Engineer: The target is the His-Xaa-Ser system protein HxsD from Gammaproteobacteria.

Target sequence: MTWPVTLQLDERAYSLSVAQRTAYSVADDFAVEVQSQEHRITLVVMPNSASVTAESLPSDHVRALILQQLNDFALRERVQQETAGIRETLILTAFAGCSR

Starting antibody Fv, numbered sequentially along each chain: VH: EVKLLESGGGLVQPGGSQKLSCAASGFTFSDFFMSWVRQAPGKGLEWIGEIDPFTGDTNYTPSLKDKFIISRDNAKNTLYLQMSKVRSEDTALYYCARRWITILDYWGQGTTLTVSS VL: DIVMTQAAFSNPVTLGTSASISCRSSKSLLRSNGINYLYWYLQKPGQSPQLLIYQASNRASGVPDRFSSSGSGTDFTLRISRVEAEDVGVYYCAQNVDIQETFGGGTKLEIK

Co-folded model of the target and the binder:
């Protein structure tokens, strides 16, 4: 693999928020550009020239690391969304049960 | 150089409370998830939980959720572990660790909590 | 909770020979992105754990190439060629495929 590392993401699998969080989370080591067009998200990854860690990693290892982080944040987002919906339902049910 | 230094251990009576600290240096602390992991004498490693650097959200091993509170102070580059109602099985060496990507890549030397019998 | 299973001891090894350490998870650690969320750590006597392997097969920075790891899904093996005295310690496998991290019980490597 050579630079830049490019990941093309399906917006249905990864939200723009997840992609942006991923880019920010690795910014000490990688410069990540997030591009969003027509329900497609593209990450363009370059090593940060000041990072010793980035210089020591093969580009195919970096692709796998970015994918790992993307999936982790996507899981965290899904859990947050499910918990928020449960809270809203519980609040609405409690108010209804109070006999208005 | 990434450095993590835990402190605040010592002897605590059963039912007591304690707060451990982890001083971080050599990296931008406010950009990283941080974790606590403990190791009882002669036993293996047990993940306690983590704290998100951006949202402040915490995740815990489910069986430990009501015992521990993880917090951080980014201005002081310090991670905290508050524990309550300690029992003898909480006697352990407590490590802090930095999470890079999803990987615990640096660990401190640990601080020992001993719950008196 | 995902249970990680390791034998508590490896067979004692002679310096310069090879050792293998097995790890089994109760659930597949392979996500649809093709990545195994499996890590290996070494805890040398009197020291804190250090990362050896991430993503089941990639050596961490500074880890000698005599350490290698293989496996996918539920079964993983760490192999150490040409074992040296400094390799003595307890080897833990770990996973975080579903956010919560769990560790195996550790496998102690001993030199004959």
């Amino acid at each position: 693999m050579t630079w830049p590392v490019t990941l093309q993401l399906d917006e249905r699998a990864y939200s723009l928020s997840v992609a942006q969080r991923t880019a920010y989370s690795v910014a000490d080591d990688f410069a990540v550009e997030v591009q969003s067009q027509e329900h497609r998200i593209t990450l363009v990854v370059m090593p940060n020239s000041a990072s010793v860690t980035a210089e020591s990693l093969p580009s195919d290892h970096v692709r796998a690391l970015i994918l790992q982080q993307l999936n982790d944040f996507a899981l965290r987002e899904r859990v947050q969304q499910e918990t928020a919906g449960i809270r809203e339902t519980l609040i609405l049910t409690a108010f209804a049960g109070c006999s208005r | 150089e990434v450095k993590l230094l835990e402190s605040g251990g010592g002897l605590v009576q059963p039912g007591g409370s304690q707060k451990l600290s982890c001083a971080a240096s050599g990296f931008t602390f406010s950009d990283f998830f941080m974790s606590w992991v403990r190791q009882a004498p002669g036993k293996g490693l047990e993940w306690i939980g983590e704290i998100d650097p951006f949202t402040g959200d915490t995740n815990y091993t489910p069986s430990l959720k009501d015992k521990f509170i993880i917090s951080r102070d980014n201005a002081k580059n310090t991670l905290y572990l508050q524990m309550s109602k300690v029992r003898s099985e909480d006697t352990a060496l407590y490590y802090c660790a930095r999470r890079w990507i999803t990987i615990l890549d640096y660990w401190g030397q640990g601080t020992t909590l001993t719950v008196s019998s | 909770d995902i249970v990680m299973t390791q034998a508590a001891f490896s067979n004692p090894v002679t310096l310069g020979t090879s050792a293998s350490i097995s790890c089994r998870s109760s659930k597949s650690l392979l996500r649809s992105n093709g990545i195994n969320y499996l890590y290996w750590y070494l805890q040398k006597p009197g020291q804190s754990p250090q990362l050896l392997i991430y993503q089941a097969s990639n050596r961490a920075s500074g880890v000698p190439d005599r350490f290698s790891s293989s496996g996918s899904g539920t079964d993983f093996t760490l192999r150490i060629s040409r074992v040296e005295a400094e390799d003595v310690g307890v080897y833990y496998c770990a996973q975080n495929v579903d956010i919560q991290e769990t560790f195996g019980g550790g496998t102690k490597l001993e030199i004959k």

Analyst: Every structure and effect here comes from comparing computed models of the complex, and none is measured.

Engineer: Light-chain Tyr37, in CDR-L1, lies against the target's Gln68 and hydrogen-bonds to its backbone. What happens to binding with Y37F?

Analyst: Predicted binding falls sharply, and the mutant cannot be placed reliably on the target. Phenylalanine keeps the ring but lacks the hydroxyl, so the hydrogen bond probably matters and the ring alone is not enough. The starting sequence remains the working design.

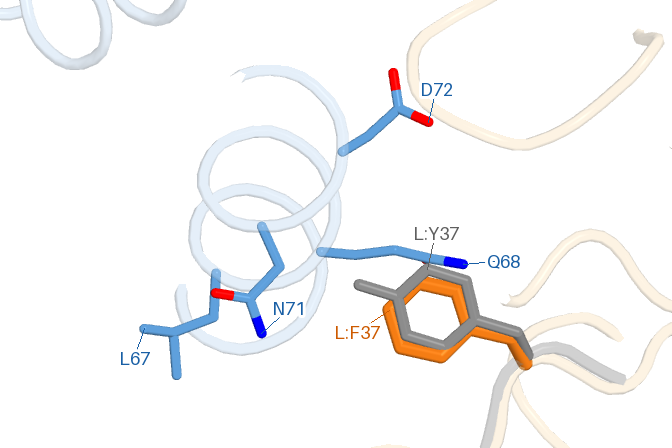
Light-chain Y37F overlaid on the working design's pose near target Leu67, Gln68, Asn71 and Asp72, with the old side chain gray, the new one orange and target residues blue. Dashes in these pictures mark polar contacts in a single prediction; some don't hold up in repeat predictions, and the text doesn't count them.

Engineer: Heavy-chain Ile103, in CDR-H3, only grazes the target's Leu65. Does the I103S mutant bind more tightly than the working design?

Analyst: No, it is predicted to bind far more weakly, with no dependable pose. So slight a contact does not explain that. The bulky, nonpolar isoleucine may support the shape of the loop in a way that a small, polar serine cannot.

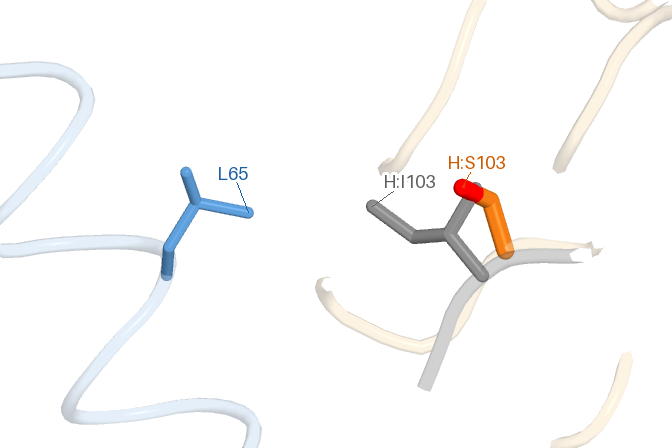
Heavy-chain I103S overlaid on the working design's pose, with target Leu65.

Engineer: In the same loop, heavy-chain Trp100 hydrogen-bonds to the target's Asp29 and rests against Asp29, Thr53 and Leu65. Does binding survive W100K intact?

Analyst: No, it weakens greatly in the prediction, and the binding position becomes uncertain. Lysine could in principle pair with Asp29, but its thin, flexible chain is probably a poor substitute for a broad indole that covers several residues while donating a hydrogen bond.

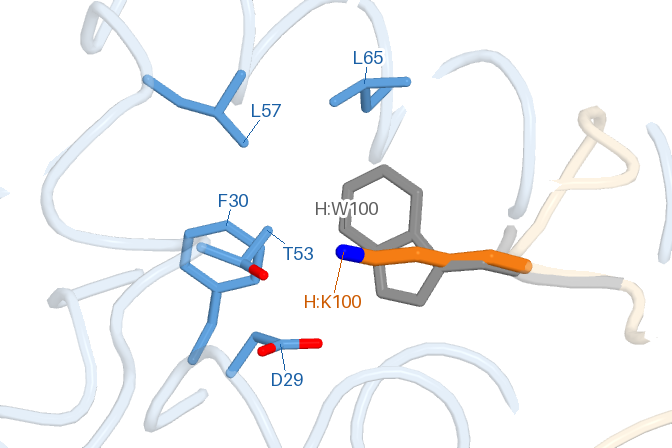
Heavy-chain W100K overlaid on the working design's pose, with target Asp29, Phe30, Thr53, Leu57 and Leu65.

Engineer: Back at light-chain Tyr37, with its packing and backbone hydrogen bond at the target's Gln68, would you estimate that Y37R strengthens, weakens or preserves binding?

Analyst: It weakens it severely, by this estimate, leaving no trustworthy pose. Arginine can donate hydrogen bonds, but with a different reach and an added charge. Taken with the phenylalanine mutant, this suggests the site needs both a ring and a precisely placed hydroxyl.

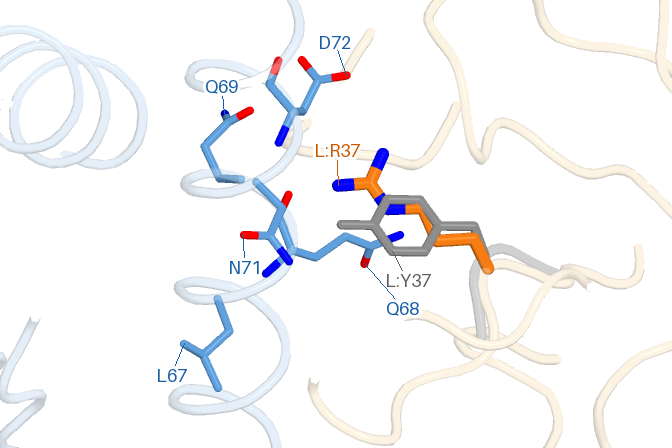
Light-chain Y37R overlaid on the working design's pose, with target Leu67, Gln68, Gln69, Asn71 and Asp72.

Engineer: How is the favourability of binding affected by heavy-chain I103T, at the isoleucine that brushes the target's Leu65?

Analyst: The computed favourability goes down a long way, and the complex is again poorly defined. Threonine keeps isoleucine's branching next to the backbone, so branching alone seems insufficient. Like serine, it is smaller and more polar, which fits a need for nonpolar bulk, though the target contacts cannot confirm that.

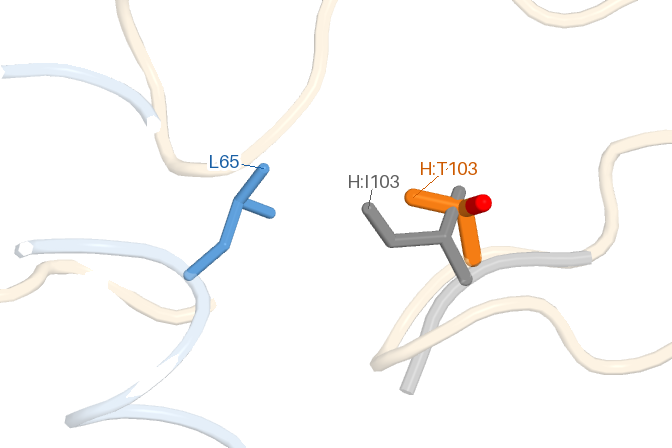
Heavy-chain I103T overlaid on the working design's pose, with target Leu65.

Engineer: Light-chain Tyr54 is a framework residue that sits against the target's Leu65. What is the expected outcome of Y54R?

Analyst: Binding is likely to be badly impaired, and no convincing pose emerges. Leu65 is also covered by heavy-chain Trp100 and Ile101, making a largely nonpolar cluster. Replacing an aromatic face with a charged group that prefers water plausibly disrupts it. The working design is still the starting sequence.

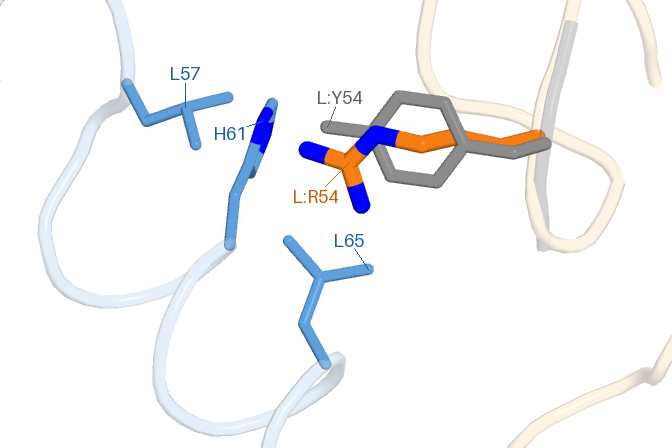
Light-chain Y54R overlaid on the working design's pose, with target Leu57, His61 and Leu65.

Engineer: Heavy-chain Asp31, in CDR-H1, hydrogen-bonds to the target's Tyr24 and sits close to its Asp28. Suppose we introduce D31S. What happens to binding?

Analyst: Predicted binding increases, and this mutant becomes the working design. The serine makes only glancing contact with Tyr24 and Ser25, but heavy-chain Thr28 now hydrogen-bonds to the target's Asp28 through both backbone and side chain. Heavy-chain Ile101 also gains contact with the target's Gln68, while light-chain Asn58 loses its hydrogen bond to His61. Removing the repulsion between two aspartates probably lets the loop settle against Asp28, which seems worth more than the bond to Tyr24.

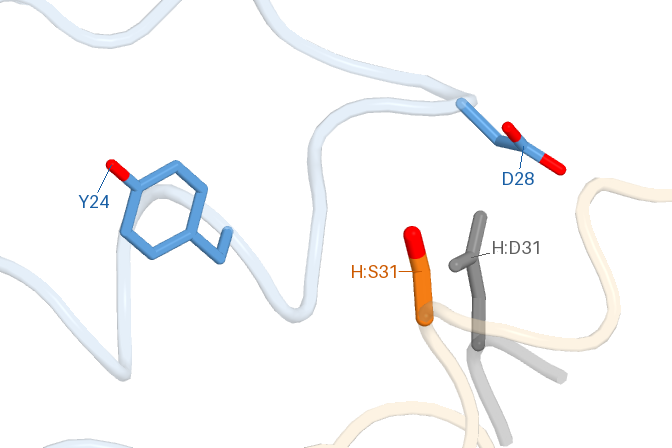
Heavy-chain D31S, with target Tyr24 and Asp28.

Engineer: Light-chain Tyr39, in CDR-L1, hydrogen-bonds to the target's Gln68. Does adding Y39F give tighter binding than the working design has?

Analyst: No, the modelled binding is much weaker. The phenylalanine hardly reaches Gln68, and light-chain Gln55 also loses its hydrogen bond to the backbone of the target's Ala64. The hydroxyl appears to belong to a network around Gln68, so removing it may unsettle neighbouring contacts too.

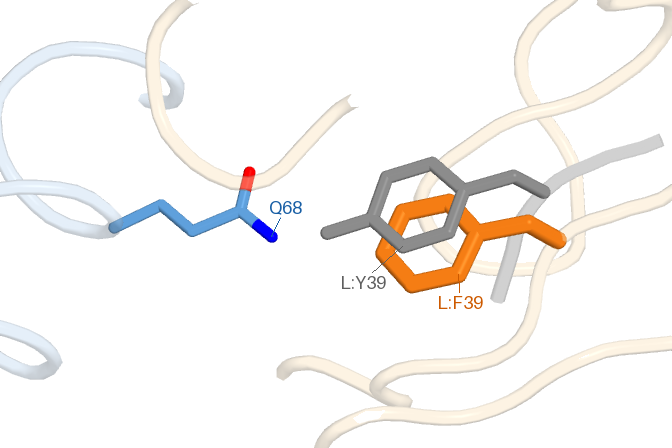
Light-chain Y39F, with target Gln68.

Engineer: Light-chain Arg31, also in CDR-L1, just skims the target's Asn71 and Leu75. Does binding survive R31D intact?

Analyst: Yes, and it is predicted to improve, so R31D joins heavy-chain D31S in the working design. The new aspartate hydrogen-bonds to the target's Asn71, as does light-chain Ser32. Light-chain Asn33 gives up its packing against Asn71 and gains a hydrogen bond to the target's Tyr14, and the contact between heavy-chain Ile101 and Gln68 disappears. A short hydrogen-bond acceptor seems to suit the Asn71 amide better than a long arginine, and may help position the neighbouring loop residues.

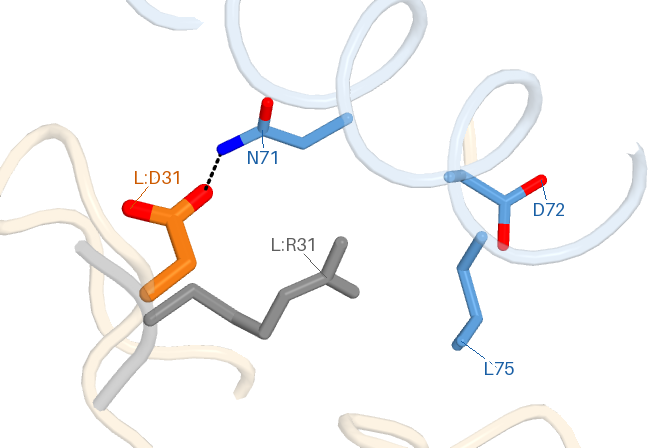
Light-chain R31D, with target Asn71, Asp72 and Leu75.

Engineer: Heavy-chain Arg99, in CDR-H3, forms a salt bridge with the target's Asp72 but also lies near its Arg76. What is your best estimate for R99P?

Analyst: It weakens binding greatly, by this estimate. The proline has no lasting contact with the target, and the pose moves. Heavy-chain Trp100 loses its hydrogen bond to Asp29 and its contact with Thr53, and heavy-chain Phe32 leaves Asp28. New contacts form with the target's Arg21, Phe30 and Gln68, but apparently do not compensate. Any relief of repulsion from Arg76 is probably outweighed by the lost salt bridge and proline's constraint on the backbone, two effects this mutant cannot separate.

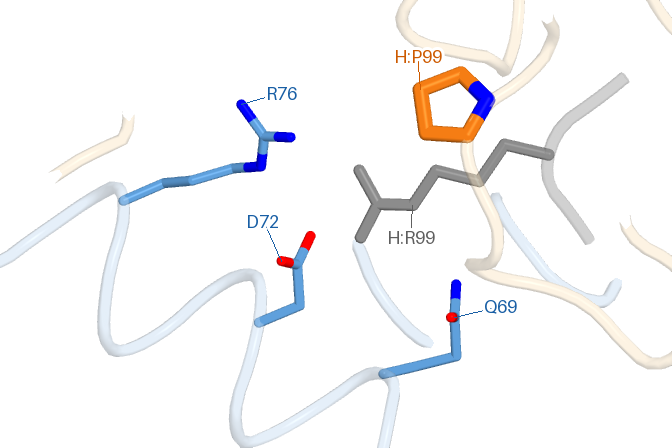
Heavy-chain R99P, with target Gln69, Asp72 and Arg76.

Engineer: Returning to light-chain Tyr39 and its hydrogen bond to the target's Gln68, how does Y39T affect the favourability of binding?

Analyst: It goes down steeply in the prediction. The threonine makes no consistent contact with the target. Light-chain Ser32 and Asn33 lose their hydrogen bonds to Asn71 and Tyr14, and heavy-chain Thr102 no longer packs against Gln68. Some contacts appear, including a hydrogen bond from light-chain Tyr37 to Asn71, without making up the loss. Phenylalanine offers the ring without the hydroxyl and threonine a hydroxyl without the reach, so Gln68 probably needs both.

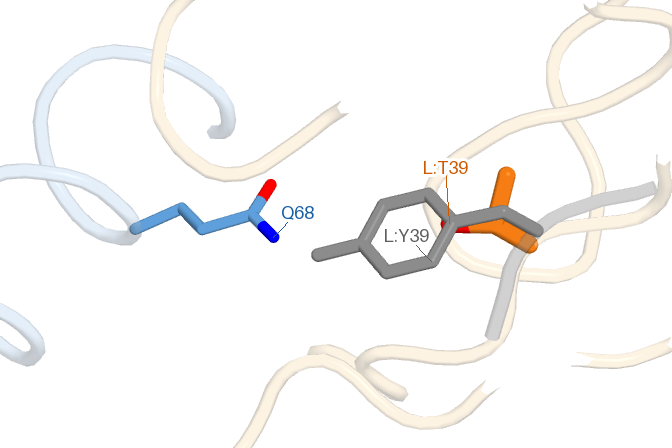
Light-chain Y39T, with target Gln68.

Engineer: The working design's light-chain Asp31 hydrogen-bonds to the target's Asn71. What outcome do you expect from D31L?

Analyst: Binding is likely to be far worse, and the model finds no reliable placement. Leucine has a roughly similar shape, but its side chain cannot hydrogen-bond, so it presumably leaves the Asn71 amide facing an unsuitable partner.

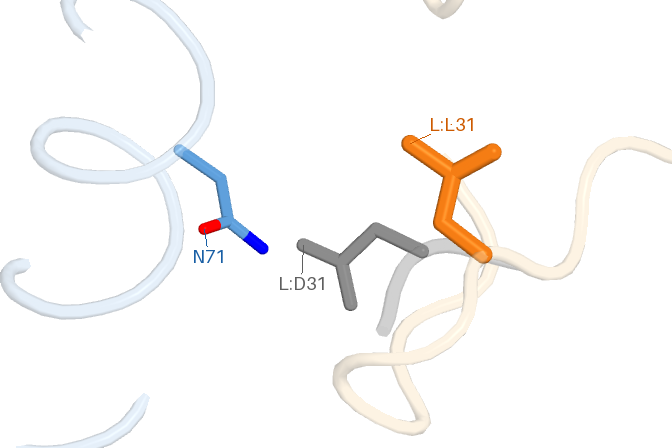
Light-chain D31L overlaid on the working design's pose, with target Asn71.

Engineer: And what happens if that light-chain aspartate, bonded to the target's Asn71, is changed by D31E?

Analyst: Predicted binding drops heavily, with the pose left in doubt. Glutamate keeps the negative charge, so charge alone is not enough. Its extra methylene may carry the carboxylate past the position where it fits Asn71 and the surrounding loop.

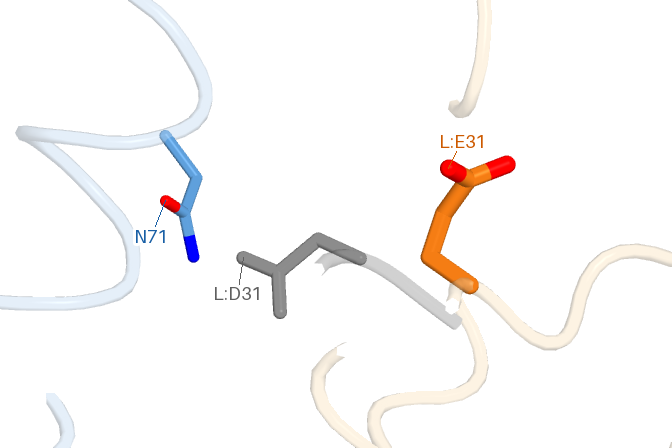
Light-chain D31E, with target Asn71.

Engineer: In the working design, heavy-chain Trp100 hydrogen-bonds to the target's Asp29 and lies against Asp29, Thr53, Leu57 and Leu65. Does the W100S mutant bind more tightly?

Analyst: No, the computed binding is far weaker, and no well-supported pose remains. Serine is probably too short to reach Asp29 or cover the leucines. With lysine also faring badly, the large aromatic surface looks like the important feature, beyond simply having a hydrogen-bond donor.

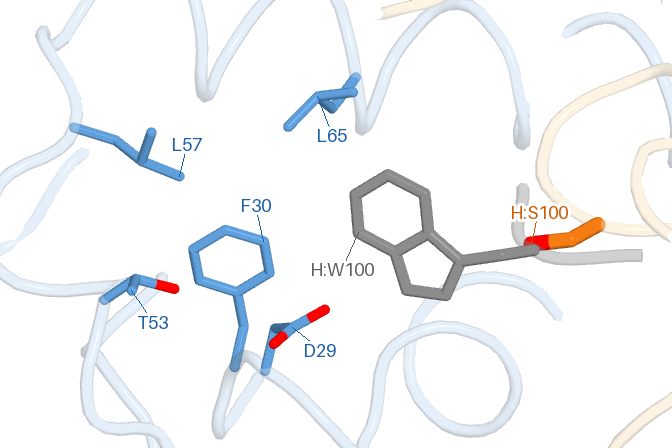
Heavy-chain W100S, with target Asp29, Phe30, Thr53, Leu57 and Leu65.

Engineer: Does binding survive light-chain D31Q intact, at the aspartate that bonds to the target's Asn71?

Analyst: No, it is predicted to weaken greatly, and the placement is again unreliable. Glutamine can hydrogen-bond, but it is neutral and as long as glutamate. Across arginine, leucine, glutamate and glutamine, the simplest inference is that this position needs a side chain that is both short and able to accept a hydrogen bond.

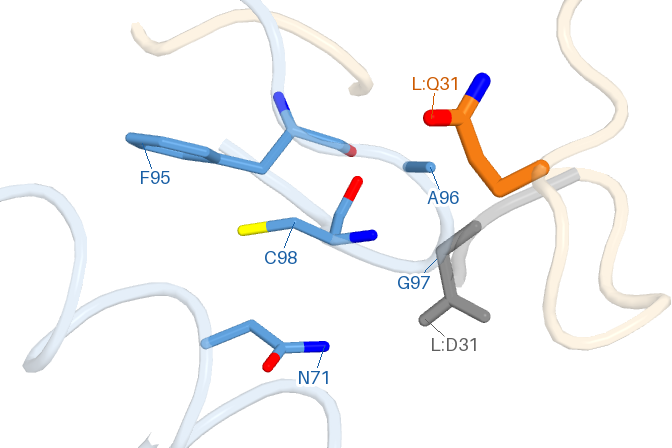
Light-chain D31Q, with target Asn71, Phe95, Ala96, Gly97 and Cys98.

Engineer: Which design comes out best overall?

Analyst: The one carrying heavy-chain D31S and light-chain R31D. It is predicted to bind far better than the starting antibody, and its interface is modelled with confidence.

Final sequence: VH: EVKLLESGGGLVQPGGSQKLSCAASGFTFSSFFMSWVRQAPGKGLEWIGEIDPFTGDTNYTPSLKDKFIISRDNAKNTLYLQMSKVRSEDTALYYCARRWITILDYWGQGTTLTVSS VL: DIVMTQAAFSNPVTLGTSASISCRSSKSLLDSNGINYLYWYLQKPGQSPQLLIYQASNRASGVPDRFSSSGSGTDFTLRISRVEAEDVGVYYCAQNVDIQETFGGGTKLEIK

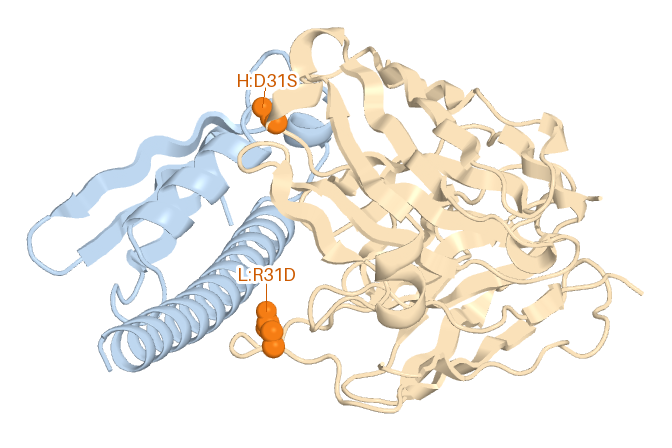
The whole final complex, with the target pale blue, the binder pale orange and the side chains that differ from the start as orange spheres.

Engineer: What does this target want from a binder?

Analyst: The predictions favor a close fit along the target's helical stretch from His61 to Arg76. Its Gln68 takes hydrogen bonds from light-chain Tyr37, Tyr39 and Gln55 and heavy-chain Thr102, and both tyrosines seem to need ring and hydroxyl together. Around the target's Leu65, the predictions favor large aromatic or nonpolar side chains: heavy-chain Trp100, which also bonds to Asp29, light-chain Tyr54, and heavy-chain Ile103, perhaps as a support for the loop.

They also favor keeping heavy-chain Arg99 opposite the target's Asp72. Heavy-chain Glu50 and Asp52 form salt bridges with Arg76 and Arg21, though no mutant tests them. At the edges, the preference is for a small, neutral serine at heavy-chain position 31, near the target's Asp28, and a short aspartate at light-chain position 31, facing Asn71.

On these predictions, avoid an acid beside Asp28, charged or small polar replacements around Leu65, proline at heavy-chain position 99, and longer or nonpolar side chains at light-chain position 31. Even a conservative swap can be costly when it removes or displaces a hydrogen-bonding group.